Our starting design is a helical minibinder of 63 residues, set against the flowering-plant protein MIZU-KUSSEI 1.

The target sequence: MFKLLPMLSTGCKMVALLGRPNKAMLTDRATTVTLFGPRRGRICLAIQEDPRSAPYFLIELPILTTSLHKEMASGQVKLALESETKTHKKKLVEEYVWIVYFNGRKSGFAVRRKSSSEDEKQVMKVLRGVSMGAGVLPERGGGEEKDGDQLTYMRARFERVVGSKDSEALYMISPDGAMTGPEISIFLVRVK

The starting binder: MKEKGLSAEFRVSALFYYFFPEDEGEGKRLYDSASPSEKAYLDKLRKNFKDIEKARRRRRRRR

Modelled complex:
């Protein structure tokens, strides 16, 4: 018998595999990554030390939700974010302006957020404590637009590998241990 | 329009060959034909990926 998170309201379904972390999911070095956004909009990337913490890196990418889902369906997603910084003493994840590359193609520029929007805060609240999952979240209550703007999300644990002060990579940890599902990797680099 | 003499097309190619190394020869050919400023960029990018690779190997040995 599986246990599901509470059923979400209209149009939102979420399945979580509670109690099934492998050793890689439990390491100090693993992080929680969430890719989320409206169906007809752009995706955001949020990186958290764990699924209950505030994100320490949050950025809206110049990548359509539909494009991300298409590449996930094809099996491989590689995101590269290249910082335009000249600062040597700032932590890599604190850099502000990023060039975004998606599966070997330049997608555009993005700016790291210092604080979450209301929708981003709602996503983090609804997903608090969720280690992995994918689905659609409910819209904000009362008086909101009808359809077509539902938030989608994908959350998983990622192995965080710090190369240097100027480079790190995040590699998705397979939730079932099998070789099914997309390979997702994210690189953050600073080239001076 | 890009300052510093590096085109967006070159940066995409560099990240593609180094990030998706399906053919080691492609990265070498890109480097050999690169201008001095392009080589400098590739050197820094290569160092970044090698640092990540080394760090990842150390983690996997500890398992």
């Amino acid at each position: 018998m599986f246990k599901l998170l509470p059923m979400l309201s209209t149009g939102c379904k979420m399945v979580a595999l509670l109690g099934r972390p492998n050793k890689a999911m439990l390491t100090d070095r693993a992080t929680t990554v969430t890719l989320f956004g409206p169906r007809r909009g752009r995706i955001c990337l949020a990186i958290q030390e764990d699924p209950r913490s505030a994100p320490y890196f949050l950025i809206e990418l110049p990548i359509l939700t539909t494009s991300l889902h298409k590449e996930m369906a094809s099996g491989q997603v590689k995101l590269a974010l290249e910082s335009e910084t000249k600062t040597h003493k700032k932590k890599l994840v604190e850099e502000y302006v990023w060039i975004v590359y998606f599966n070997g193609r330049k997608s555009g520029f993005a700016v790291r957020r210092k604080s979450s929007s209301e929708d981003e805060k709602q996503v983090m609240k609804v997903l608090r404590g969720v280690s992995m999952g994918a689905g659609v979240l409910p819209e904000r209550g009362g008086g909101e637009e009808k359809d077509g703007d539902q938030l989608t999300y994908m959350r998983a644990r990622f192995e965080r590998v710090v190369g240097s002060k100027d480079s790190e990579a995040l590699y998705m940890i397979s939730p079932d241990g099998a070789m099914t599902g997309p390979e997702i990797s994210i690189f953050l680099v600073r080239v001076k | 329009m890009k300052e510093k003499g590096l085109s967006a097309e070159f940066r995409v190619s560099a990240l593609f060959y180094y990030f998706f190394p399906e053919d080691e020869g492609e990265g070498k050919r890109l480097y050999d034909s690169a201008s001095p400023s392009e080589k400098a960029y590739l050197d820094k990018l290569r160092k970044n990926f090698k640092d990540i690779e080394k760090a990842r190997r150390r983690r996997r040995r500890r398992r």

The binder lies across the target's strands, with helix 1 around target Y101 and helix 3 running from target V191 past F187 toward E159. Every structure and binding effect here, however plausible, is computed rather than measured. Each mutant is built on and compared with the best design so far, the reference.

We begin with M1S/L15H. Binder M1 has no lasting contact, while L15 rests against target Y101. The predicted outcome for target engagement is an improvement. H15 keeps Y101 and hydrogen-bonds to target E82, a likelier explanation than S1, which stays unengaged. This becomes the reference.

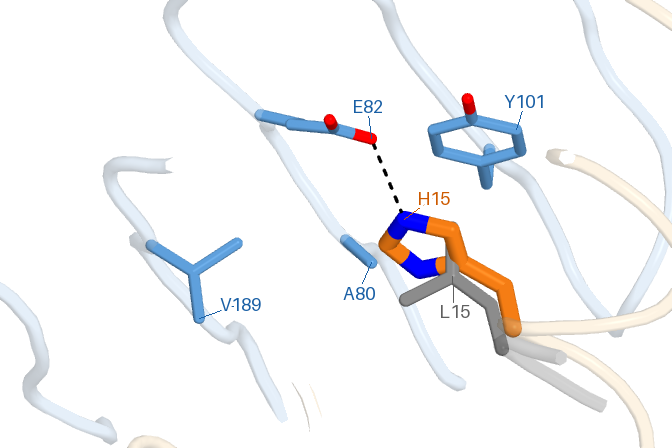
L15H beside target A80, E82, Y101 and V189, with the old side chain gray, the new orange and the target blue. The close-ups each come from a single predicted structure, whose polar contacts are dashed; a bond that most other predictions lack is treated as absent in the text.

Next comes A8D/H15W. Binder A8 only grazes target K106, and H15 meets E82 and Y101. This binder is a stronger predicted hit than the reference. D8 forms a salt bridge with K106, while W15 retains the E82 hydrogen bond and spreads over target A80, Y101 and V189. Charge pairing and the larger ring could both help, and we carry both forward.

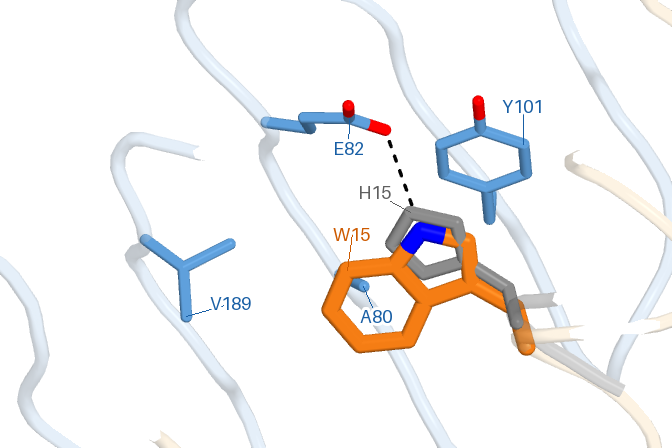
H15W with target A80, E82, Y101 and V189.

Now R11K/N48M. Binder R11 pairs with target E82 and E84 and leans on Y101, while N48 touches target S167 and V189. The pair is predicted to be favorable for binding. K11 gives up E84, but M48 extends to target R190 and V191, suggesting that a long nonpolar chain suits this patch. W15 loses its hydrogen bond along the way. Both mutations join the reference.

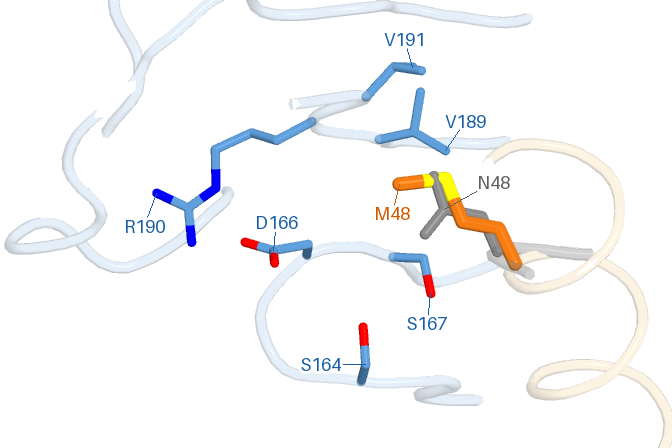
N48M amid target S164, D166, S167, V189, R190 and V191.

Take F19A/F20D. Binder F19 nestles among target K78, L79, A80, Y101, N103 and F187, and F20 lies against Q76, K78 and N103. The modelled outcome is a loss of engagement. Neither replacement holds a contact, so the likely cost is the surface those rings covered. The reference stands.

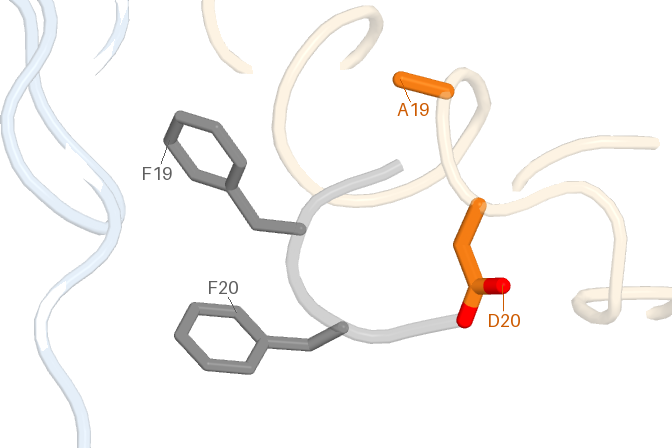
F19A/F20D, with the old binder overlaid on the new pose and no target residue near enough to draw.

In E3S/W15H, binder E3 starts out paired with target K192, and W15 covers A80, Y101 and V189. We get a far weaker predicted hit than the reference. S3 loses the salt bridge, and H15 hydrogen-bonds to target E82 but lets go of A80 and V189. That fits tryptophan's apparent advantage earlier, though the lost charge pair may share the blame.

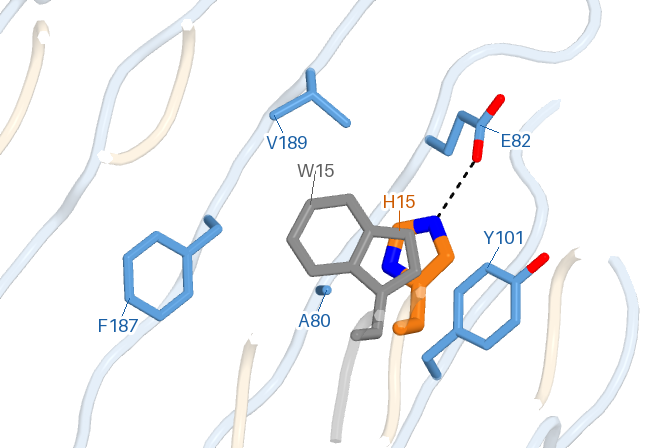
W15H near target A80, E82, Y101, F187 and V189.

Consider K2L/M48D. Binder K2 has no regular partner, whereas M48 spans target S167, V189, R190 and V191. The combination is computed to be unfavorable for binding. L2 remains free, and D48 reaches only S167 and V189, as asparagine did. A short polar chain probably covers these valines poorly.

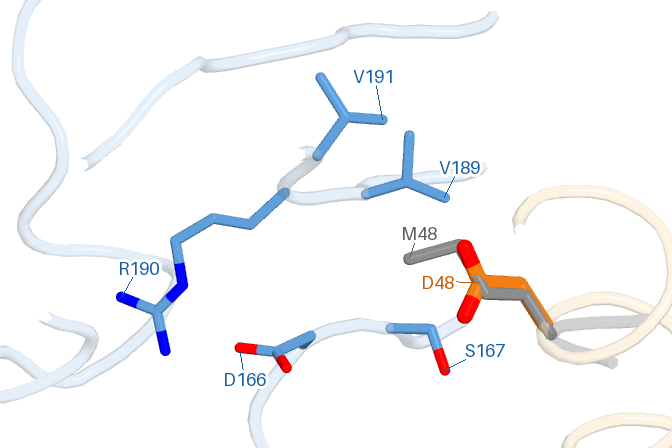
M48D with target D166, S167, V189, R190 and V191.

With F19A/R58K, we change the binder ring lodged between target K78, Y101 and F187, plus an arginine without lasting contacts. The predicted outcome is reduced engagement. Neither new residue holds the target, and binder F20 slips off target Q76 and N103. Since F20 is retained this time, losing F19 looks costly in itself.

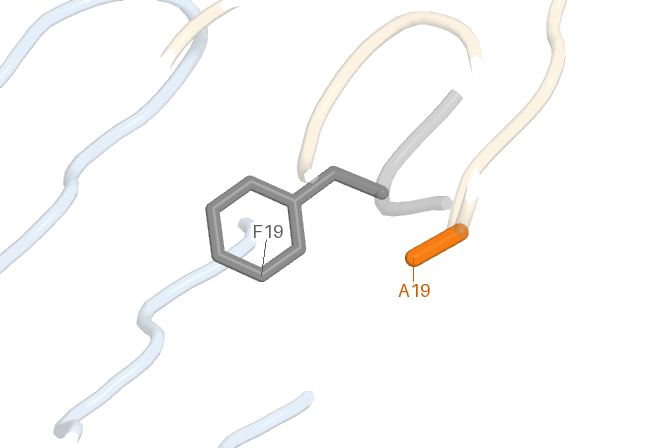
F19A, with the old binder superimposed on the new pose and no target residue within drawing range.

Then F16W/F49V. Binder F16 sits against target G104, and F49 against target F187. The model makes this a weaker hit than the reference. W16 adds target N103, but V49 falls short of F187. The broken aromatic pairing may be responsible, although we cannot clear the tryptophan.

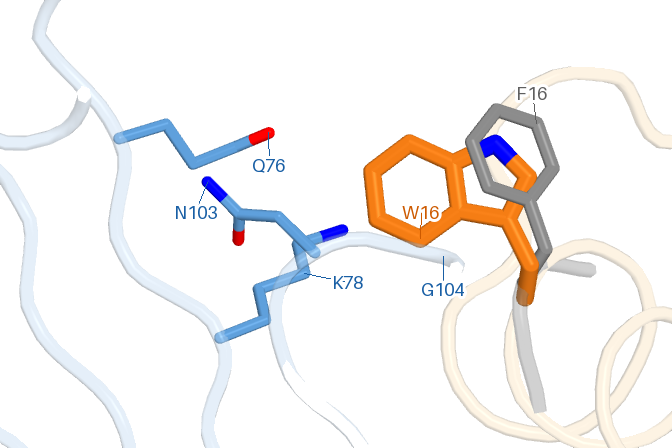
F16W beside target Q76, K78, N103 and G104.

K2L/D51G alters the unengaged binder K2 along with D51, which rests on target G163. It is predicted to be unfavorable for binding. L2 finds no partner, and G51 scarcely brushes G163. Glycine may also loosen helix 3, but K2L has now appeared in two weaker mutants and could contribute.

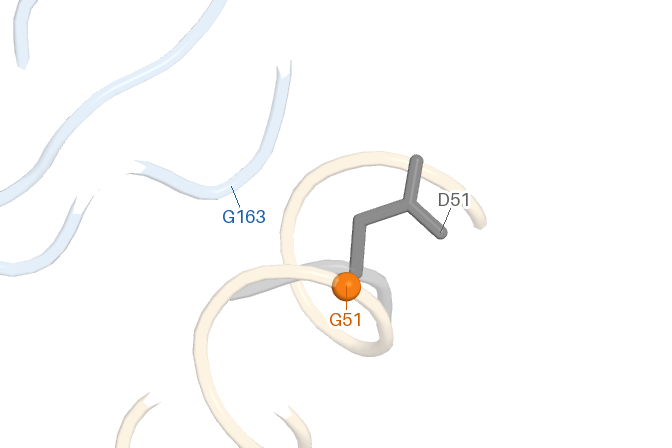
D51G opposite target G163.

Turn to Y41F/R60K. Binder Y41 touches target V191 and hydrogen-bonds to E82, while R60 has a salt bridge to target E159 in the reference. The computed outcome is a large loss of engagement. F41 still touches both neighbors but lacks the bonding hydroxyl, and K60 leaves E159. Chemically modest swaps thus remove polar links at separate ends of the interface, and either could matter.

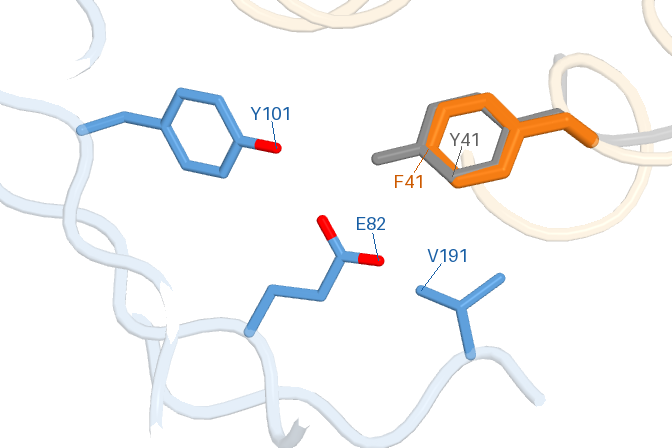
Y41F with target E82, Y101 and V191.

Now R56W/R63S. Binder R56 lies along target V161 and Y171 and pairs with E159, while R63 just skims target D28. This binder is a weaker predicted hit than the reference. The pose shifts, with W56 keeping V161 and Y171 and meeting target L18, and S63 making no lasting contact. The added nonpolar surface apparently fails to replace the salt bridge.

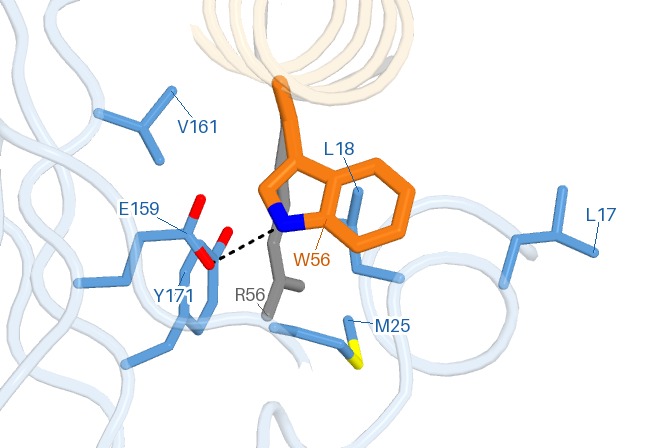
R56W, with the old binder overlaid on the new pose, among target L17, L18, M25, E159, V161 and Y171.

Next is D51N/R59F. Binder D51 touches target G163. Binder R59 sits near the like-charged target R29, but pairs with E159 and hydrogen-bonds to the R160 backbone. The mutations are modelled as unfavorable for binding. N51 keeps G163, and F59 contacts target T27, R29 and E159 without those polar bonds. They may be worth more than the repulsion costs, though losing D51's charge could also count.

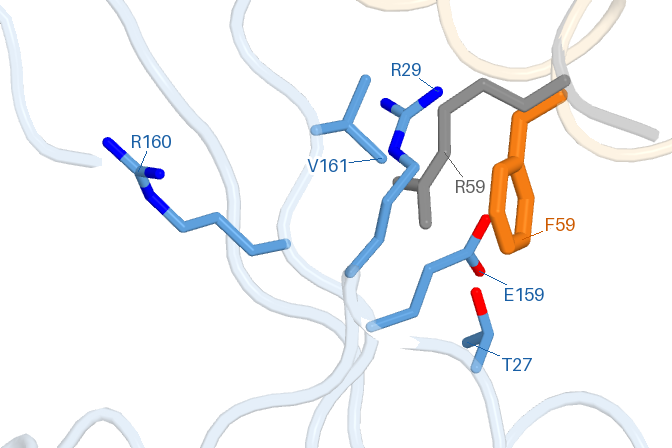
R59F near target T27, R29, E159, R160 and V161.

In V12Y/F49I, binder V12 begins tucked against target Y101, R105 and K106, and F49 against F187. The predicted outcome for engagement is a loss. Y12 keeps only R105, perhaps being too bulky for the niche, and I49 misses F187, just as valine did.

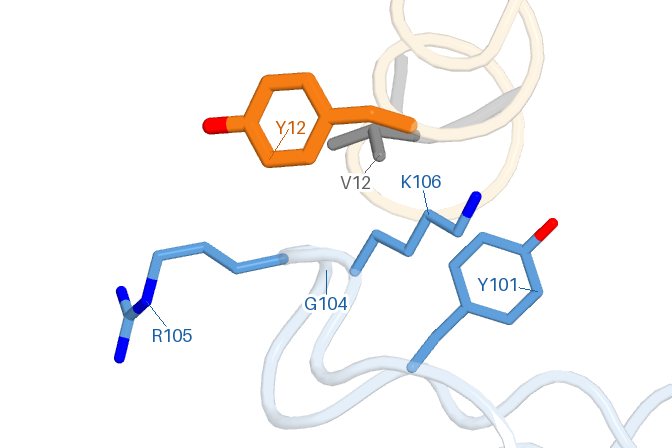
V12Y with target Y101, G104, R105 and K106.

F19Y/R56L changes the binder ring beside target L79 and Y101 and the arginine spanning target E159, V161 and Y171. The prediction is a far weaker hit than the reference. Y19 hydrogen-bonds to target K78 and the A80 backbone but loses L79 and Y101, while L56 retains only V161. The hydroxyl may displace the ring, and position 56 again loses its salt bridge, so we cannot apportion the damage.

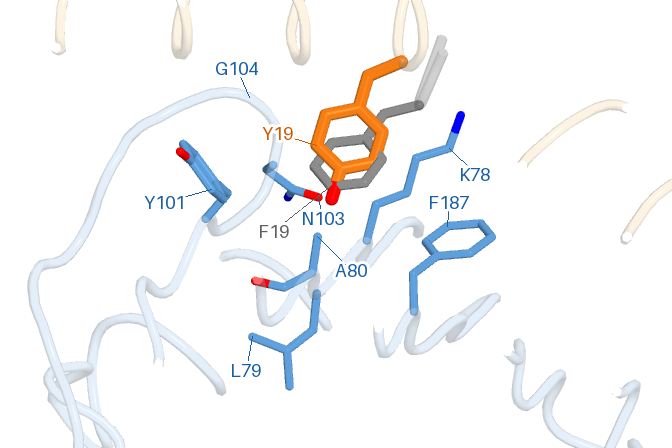
F19Y among target K78, L79, A80, Y101, N103, G104 and F187.

Consider F19V/F49W, where both original binder rings touch target F187, and F19 also fills the space by K78 and Y101. The pair is expected to be unfavorable for binding. W49 keeps F187, but V19, like alanine, holds no contact, making the vacated space the likelier cause.

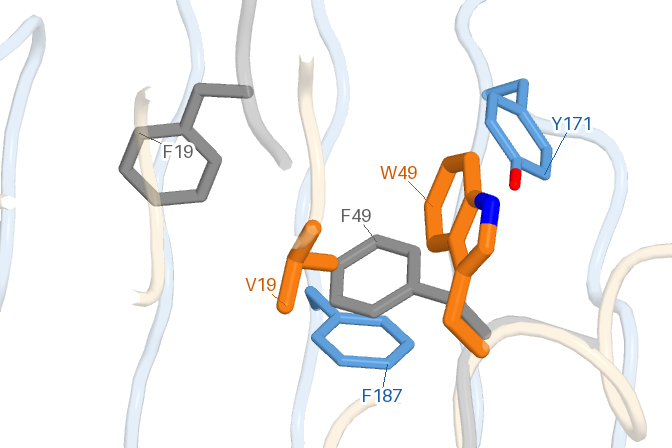
F19V/F49W, with the old binder superimposed on the new pose, near target Y171 and F187.

The best design overall is therefore the third mutant, carrying M1S/A8D/R11K/L15W/N48M. It has a confidently modelled interface and is predicted to bind far better than the start.

Its sequence: SKEKGLSDEFKVSAWFYYFFPEDEGEGKRLYDSASPSEKAYLDKLRKMFKDIEKARRRRRRRR

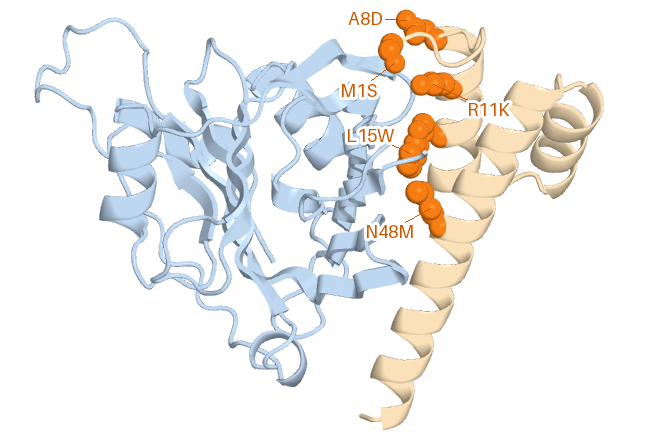
The final complex, with the target pale blue, the binder pale orange and side chains changed from the start as orange spheres.

So what does this target want? Remembering that mutations always came in pairs, we can say the predictions favor a nonpolar center: binder W15 and F19 around target A80 and Y101, F20 beside K78, an aromatic at 49 against F187, methionine at 48 over V189 and V191, and a compact valine at 12.

Around that center, they favor matched polar partners: binder E3 and D8 for target K192 and K106, K11 and the Y41 hydroxyl for target E82, and arginines at 56, 59 and 60 for target E159. They argue against shrinking the central side chains, adding a hydroxyl at 19, putting aspartate at 48 or glycine at 51, and trading the E159 salt bridges for hydrophobic bulk.